# A small binder against a thioredoxin family protein

Let's begin with a tyrosine. It sits just after a proline, between the two cysteines of a Cys-Pro-Tyr-Cys motif, in a thioredoxin family protein from unclassified Betaproteobacteria. That protein was our target.

Here is its sequence: MSARFVAALLLALAAAAPDGHAQSSGPAASRIEAILDMVRPDSRLEMFYLSAPDCPYCTHWESHAKDELLAWTSGTSLSFVEIRGETLRLPITERHYPPEFRWVYEQIGPSRGVPRFLLAVDGRVLLSAYGTNRYREVFFPALKRVTARRAETRS

And here is the 94-residue starting binder: MKYYAYLVIVRYKDKDEKYKALDIFFSKKEKNIEELKKKAEEYFKKISDAEILEIEAVELPKKYTEDEIEEIEDKLIEKSGGEYVINNDIVNLD

Predicted structure:
Amino acid sequence: MSARFVAALLLALAAAAPDGHAQSSGPAASRIEAILDMVRPDSRLEMFYLSAPDCPYCTHWESHAKDELLAWTSGTSLSFVEIRGETLRLPITERHYPPEFRWVYEQIGPSRGVPRFLLAVDGRVLLSAYGTNRYREVFFPALKRVTARRAETRS
Amino acid sequence: MKYYAYLVIVRYKDKDEKYKALDIFFSKKEKNIEELKKKAEEYFKKISDAEILEIEAVELPKKYTEDEIEEIEDKLIEKSGGEYVINNDIVNLD
Repeated sequence: MSARFVAALLLALAAAAPDGHAQSSGPAASRIEAILDMVRPDSRLEMFYLSAPDCPYCTHWESHAKDELLAWTSGTSLSFVEIRGETLRLPITERHYPPEFRWVYEQIGPSRGVPRFLLAVDGRVLLSAYGTNRYREVFFPALKRVTARRAETRS
Repeated sequence: MKYYAYLVIVRYKDKDEKYKALDIFFSKKEKNIEELKKKAEEYFKKISDAEILEIEAVELPKKYTEDEIEEIEDKLIEKSGGEYVINNDIVNLD
């Protein structure tokens, strides 16, 4: 085990040099690790998608990514909820939320900028990402990790 | 470690209405403003047929730590708003 102790020590000493590559890190990496530490076997996982009908990036995501997401969620216990504003020109406010999801608004307030993706664990909004690129690079990978972690803890 | 930050605004017209699309870039390396504008233009044209009126890009005066990036995105979206705030296609940390 001495070679592995030396390798572990060198990795610790080089922790500043290895970036997020070794951990598949990227934007929000430390936040995602904290979320993973909070997930329990019975955690309620909910995703919220904030959108507007006149948003071309929203339309693009809906046409190219939504079906993949929904297909993936059919095999998981993840709720998908769309919160749709009236127009890009106005923030999404409390009145746009169904009553059962106003606790999301209570946590994040009025929201400008769509598309926006939120992950809630046990009624707490813990991850927010704006835009189609951050969805692809950060949010969807995080969803997969969080659901996988929950499944692992059930054993 | 601190990141350079860039804001790119694509002003466009759709159905006689004017809109803004915002991209925010964070990078370990200083980026060429004209290359960022071109990247934002190419992506916008990929997702929309709307007429582009103008593309603006600016390097923000502050550099951000990794911890600050996740908190500042909401603030950058609010501060970048003019009359219209529409989409934010926040891209990569390299």

Every structure and outcome you'll hear about came from computer prediction, with no laboratory measurement behind it.

The tyrosine is the target's Y57. At the start, the binder's first helix and second strand lay against it. The binder's fourth strand made backbone hydrogen bonds to the target's V114 and G131, and its acidic second helix faced the target's R31, R116 and R134. Each mutant was made from the best design so far and compared with it.

## The fourth strand and its neighbours

The first mutant combined E17D, E78Q, V85I and N88Q. E17 had a salt bridge to the target's R89, E78 had no regular partner, V85 touched the target's R112, and N88 met its Y130 and G131. The changes left the binder's predicted stickiness about the same. Q78 gained hydrogen bonds to the target's R112 and Y130 while the other changed positions loosened, so gains and losses may have cancelled.

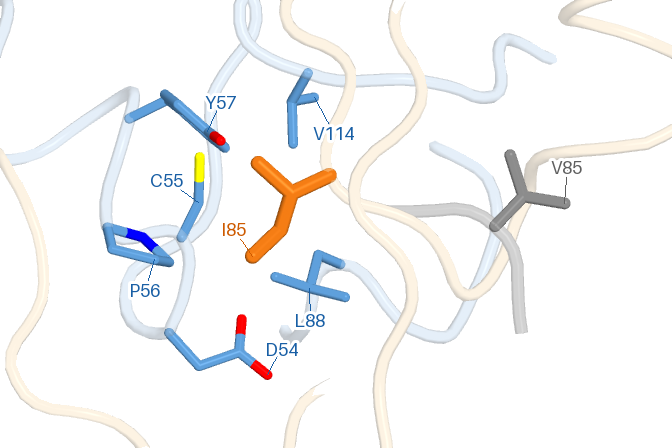
V85I near the target's P56, Y57, L88 and V114, with the old side chain gray, the new one orange and target residues blue. Throughout, dashed lines are the polar contacts of just the one model drawn; only those that persist from model to model count as bonds in the text.

Next came E66Q with D89N. E66 only grazed the target, whereas D89 hydrogen-bonded to the target's T132 and N133, backbone included. The predicted affinity fell. The binder moved, and N89 kept none of those bonds. A carboxylate probably suits backbone NH groups better than an amide does, though this pair didn't isolate D89N.

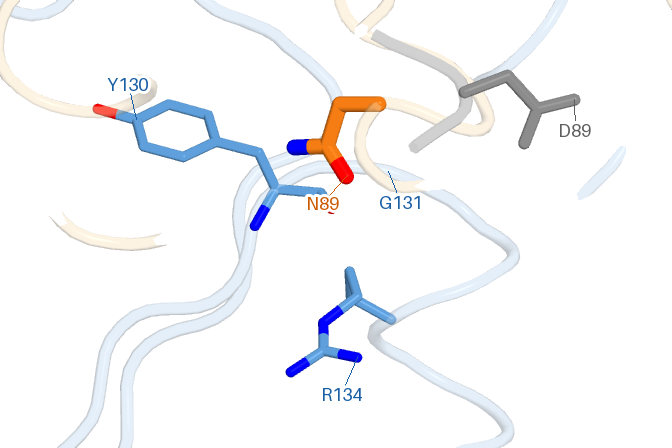
D89N near the target's Y130, G131 and R134.

Then we had Y12F with I77F. Y12 rested on the target's P56, and I77 on its R112 and Y130. Modelled binding worsened. F12 still met P56, but F77 lost Y130, and the binder's E70 and E73 lost their salt bridges. The larger ring at 77 may have displaced the helix.

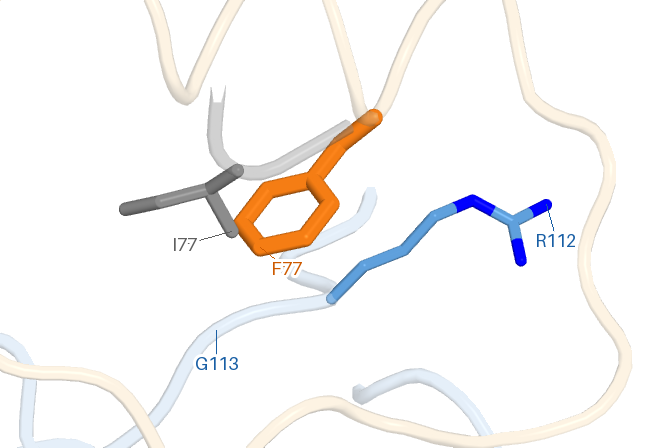
I77F beside the target's R112 and G113.

## The helices and the surface around Y57

E66D, on its own, shortened an acid that had only brushed the target's G26 and A29. The computed call was no change. D66 brushed the same stretch, which suggests the position contributed little in this arrangement.

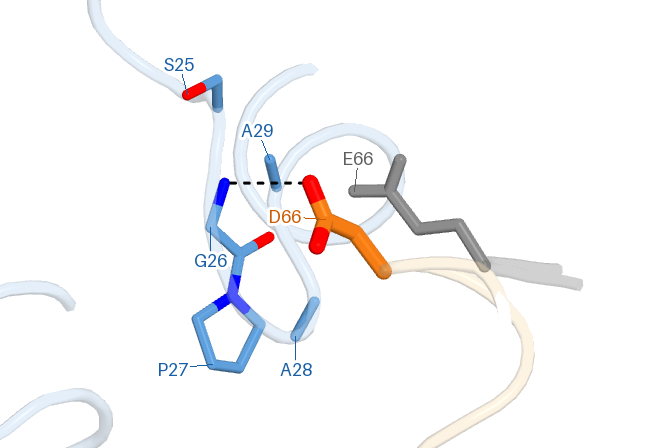
E66D near the target's S25 through A29.

Now take Y19Q, A21F, E78M and D89E together. Y19 lay on the target's L88 and R89, A21 touched its Y57, E78 was free, and D89 held its T132 and N133. In the model, this mutant appeared worse at binding. F21 kept Y57 and M78 reached the target's R112, but Q19 made only faint contact and E89 retained just N133. As with asparagine, position 89 lost bonds, so both aspartate's charge and its length may matter.

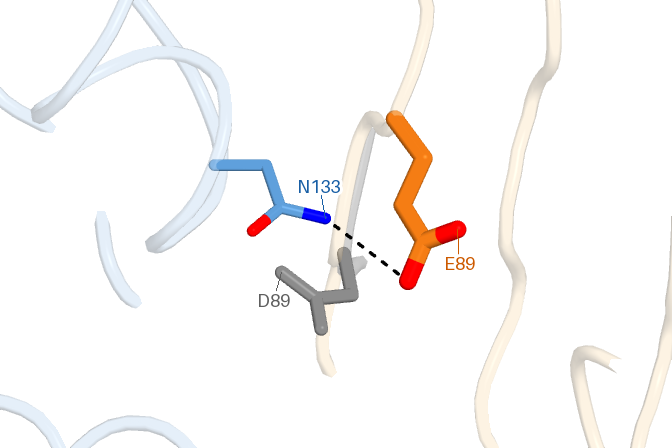
D89E beside the target's N133.

Another mutant carried Y12E, I47V, I86L and I90A. On the target, Y12 had touched P56, I47 had covered P56, Y57 and H60, I86 had met L88 and V114, and I90 had leaned on R134. These changes made the binder far less sticky in the prediction. It settled differently, with E12 hydrogen-bonded to Y57, V47 off P56 and H60, and L86 and A90 scarcely engaged. Losing nonpolar contact in several places is a plausible cause.

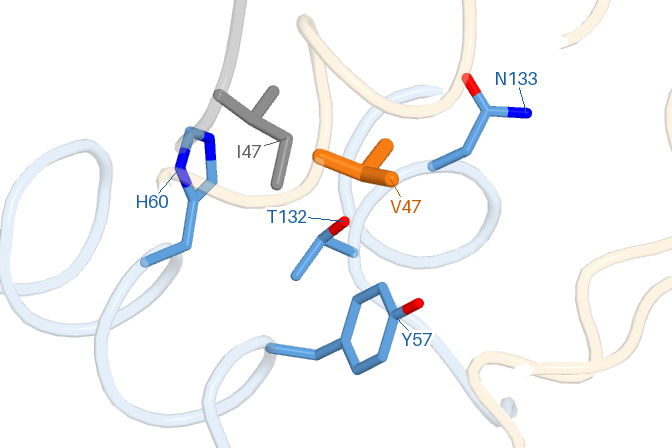
I47V among the target's Y57, H60, T132 and N133.

Y12K, Y19E, E78G and I86F also came as a group. Apart from E78, the old residues all touched the target, at P56, L88, R89 or V114. The predicted affinity fell steeply. The model couldn't place this binder reliably, so we have no new contacts to explain why.

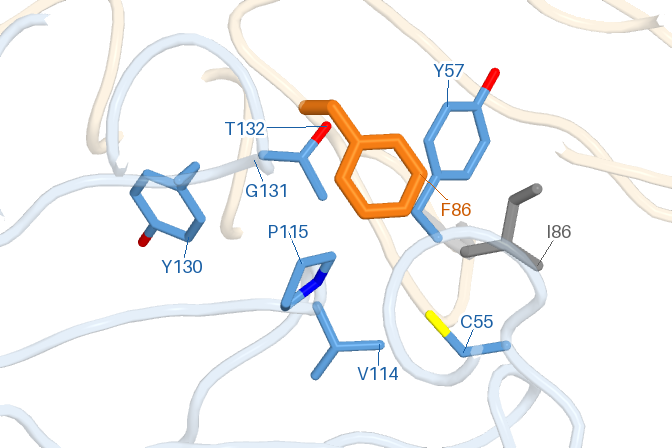
I86F shown with the target's C55, Y57, V114, P115 and Y130.

What about E17F, K28R, E70T and I90V? E17 and E70 had salt bridges to the target's R89 and R31, K28 had no lasting contact, and I90 touched the target's R134. Predicted binding held. F17 lay against R89, V90 moved to the target's N133, and T70 and R28 did little. Those salt bridges seemed dispensable here, although new contacts with the target's N-terminal stretch may have compensated.

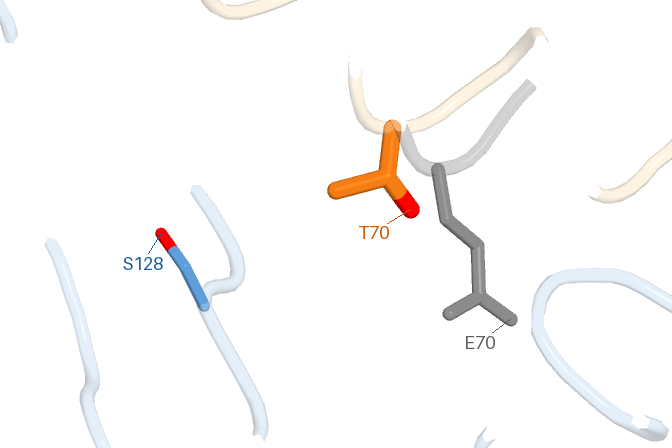
E70T near the target's S128.

I77S was a single change, at the isoleucine lying against the target's R112 and Y130. The computed verdict was a loss. S77 kept Y130 but not R112, and the binder's D74 lost its hydrogen bond to Y130. Taken with the phenylalanine mutant, this suggests that a medium-sized nonpolar side chain best spans the two.

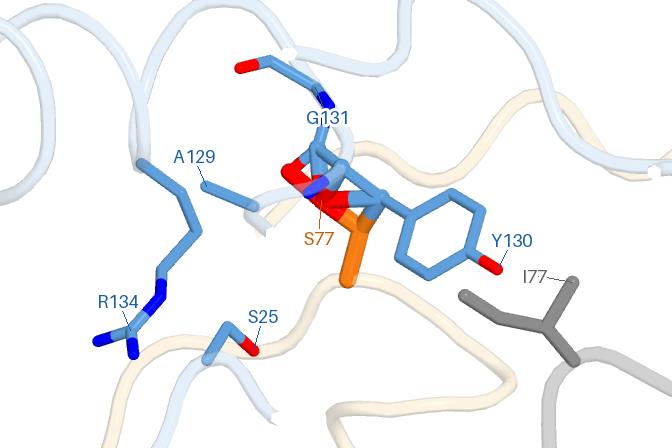
I77S near the target's A129, Y130, G131 and R134.

## The strand pairing and the target's N-terminal stretch

So far, none of the changes had been kept. N88T altered a residue that touched the target's Y130 and shared a backbone hydrogen bond with its G131. In the model, the binder now appeared better at binding. T88 kept Y130, added the target's G113, and made its backbone bond to the target's V114 instead. As the binder resettled, its D23 gained a hydrogen bond to Y57. Threonine is β-branched and favors strands, which may explain a benefit not seen in the mutant with glutamine here. This became the best design so far.

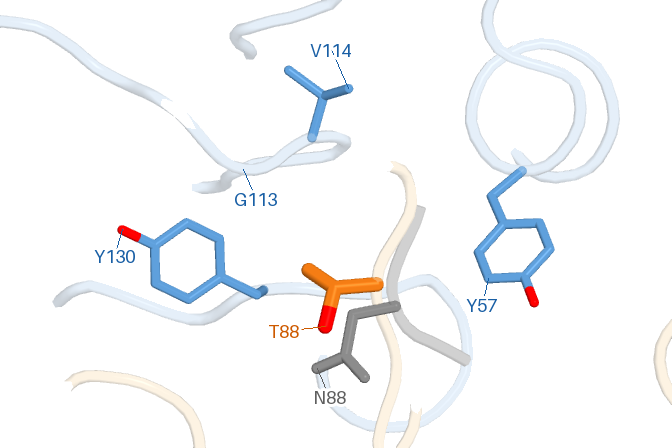
N88T among the target's Y57, G113, V114 and Y130.

G82D replaced a loop glycine whose backbone hydrogen-bonded to the target's R112. The binder was predicted to be no more or less sticky. D82 kept that bond, as you might expect when no side chain is involved, and we stayed with glycine.

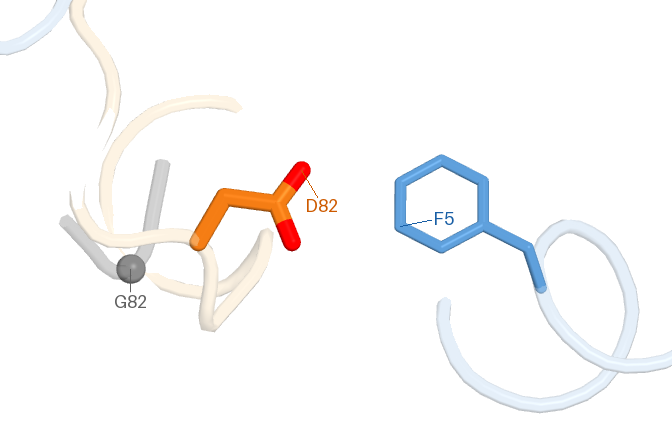
G82D near the target's F5.

L76H changed a second-helix leucine that touched L9, in the target's greasy N-terminal stretch. The modelled affinity fell. H76 found no stable partner, and the binder's D23 let go of Y57. The more polar histidine may have removed a hydrophobic contact or disturbed the helix. Contacts with that stretch came and went between models, so I'd treat the first explanation cautiously.

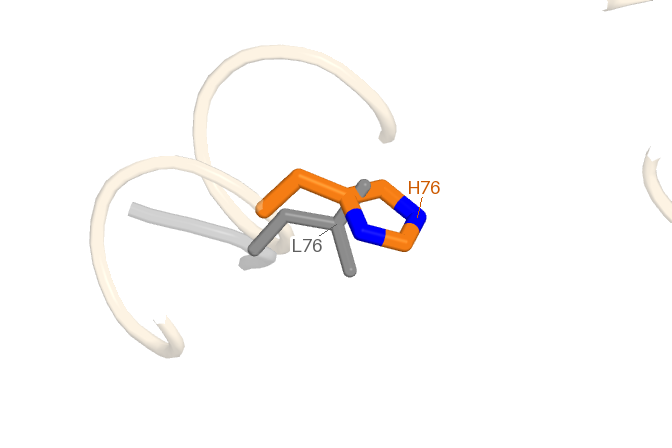
L76H, with no target residue close enough to be drawn.

## The helix facing the arginines

E66D, E70D, S80Y and Y84K arrived together. By now E66 had a salt bridge to the target's R134, and E70 to both its R31 and R134. S80 touched the target's L9, and Y84 its R89. Predicted binding improved. D66 hydrogen-bonded to the backbone of the target's G26, D70 held R31, K84 stayed against R89, and Y80 had no consistent contact. Shorter acids may have let the helix sit closer, but E66D alone had been neutral earlier, and no single change can take the credit. All four were carried forward.

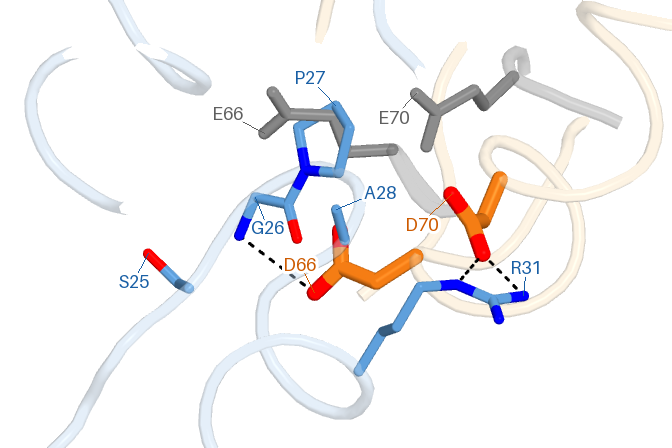
E70D and E66D beside the target's G26, P27, A28 and R31.

I47L was then paired with the reversal D66E. I47 lay on the target's Y57 and H60, and D66 was bonded to its G26. The computed call was again no change. L47 kept the same partners, and E66 traded G26 for a salt bridge to the target's R134. Both positions seemed to tolerate a close relative, and neither change was kept.

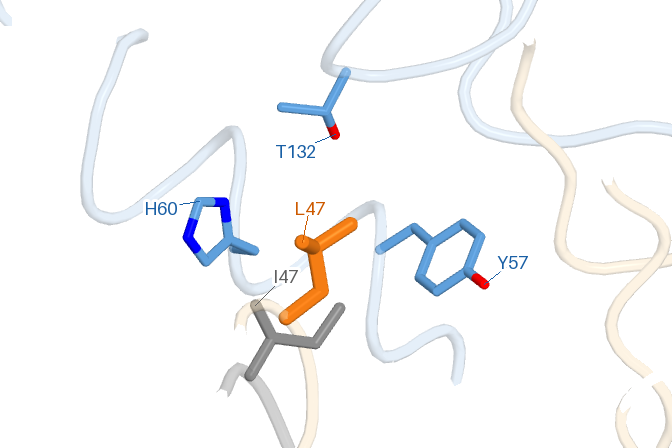
I47L beside the target's Y57, H60 and T132.

Next, consider E73M with I86V. E73 had a salt bridge to the target's R134, and I86 paired through its backbone with the target's R112 and V114. In the model, the pair left the binder better at binding. M73 lay on the target's Y130, V86 preserved the pairing, and the binder's D66 picked up R134. Methionine may suit the aromatic ring, and valine may fit the strand more easily, but we can't separate the two. This became the best design so far.

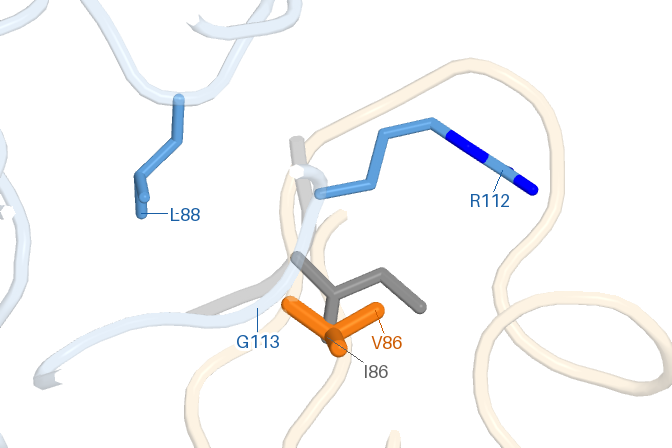
I86V beside the target's L88, R112 and G113.

## The rim near P56 and R89

Y12R and K84E changed residues resting on the target's P56 and R89, respectively. They made the binder far less sticky in the prediction. R12 still touched P56, while E84 left R89 despite the opposite charges, and the binder's N87 lost its contact with P56. These contacts don't readily explain so large a drop. Every mutant that replaced Y12 fared worse, though each carried other changes too.

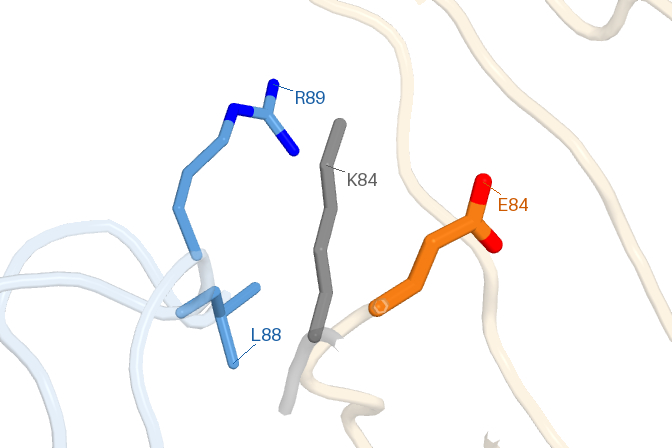
K84E near the target's L88 and R89.

N87H replaced an asparagine that nestled against the target's P56 and Y57 and hydrogen-bonded to the Y57 backbone. The predicted affinity fell sharply. H87 still touched both and reached the target's V114, but the backbone bond was gone, and the binder's D89 lost a hydrogen bond to the target's N133. The ring was probably too bulky to stand in for the small amide.

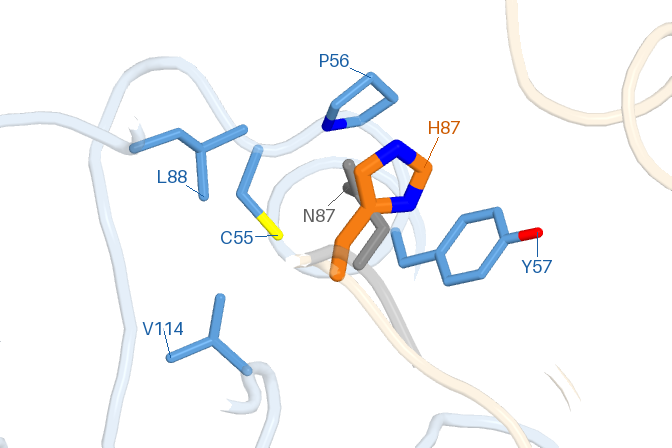
N87H among the target's C55, P56, Y57, L88 and V114.

## The whole interface

The best design overall carried E66D, E70D, E73M, S80Y, Y84K, I86V and N88T. It was predicted to bind far better than the start, with a confidently modelled interface.

Here is its sequence: MKYYAYLVIVRYKDKDEKYKALDIFFSKKEKNIEELKKKAEEYFKKISDAEILEIEAVELPKKYTDDEIDEIMDKLIEKYGGEKVVNTDIVNLD

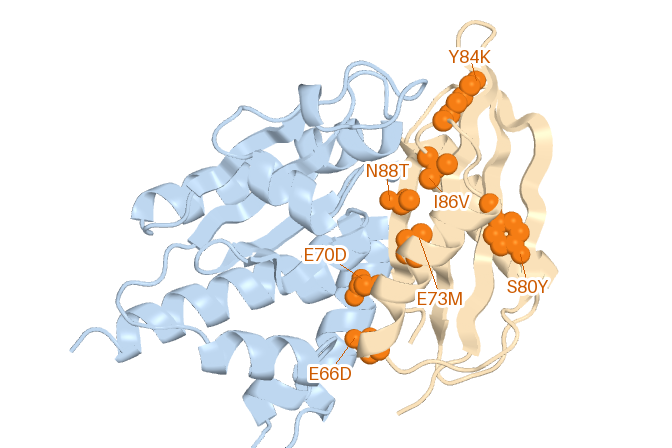
The final complex, with the target pale blue, the binder pale orange and the side chains that differ from the start as orange spheres.

So what does this target want? Above all, the predictions favor a binder strand that pairs with the target's R112 to V114 and carries compact side chains. That meant valine at 86, asparagine at 87 against the Y57 backbone, threonine at 88 beside the target's Y130, and aspartate at 89 for its T132 and N133. The evidence is cleanest at 87 and 88, where single changes were tried.

Around the target's P56 and Y57, the predictions favor a largely nonpolar cover, with tyrosine at binder position 12 and isoleucine or leucine at 47. On the binder's second helix, they favor acids at 66, 70 and 74 facing the target's arginines, although individual salt bridges seemed negotiable. They also favor leucine at 76, isoleucine at 77 and perhaps methionine at 73, the last two lying on the target's Y130.

What they argue against is histidine at 87 or 76 and serine at 77. Less certainly, because these came in combination, they warn against aromatic bulk at 77 or 86, and against replacing Y12 or D89, even with a close chemical relative.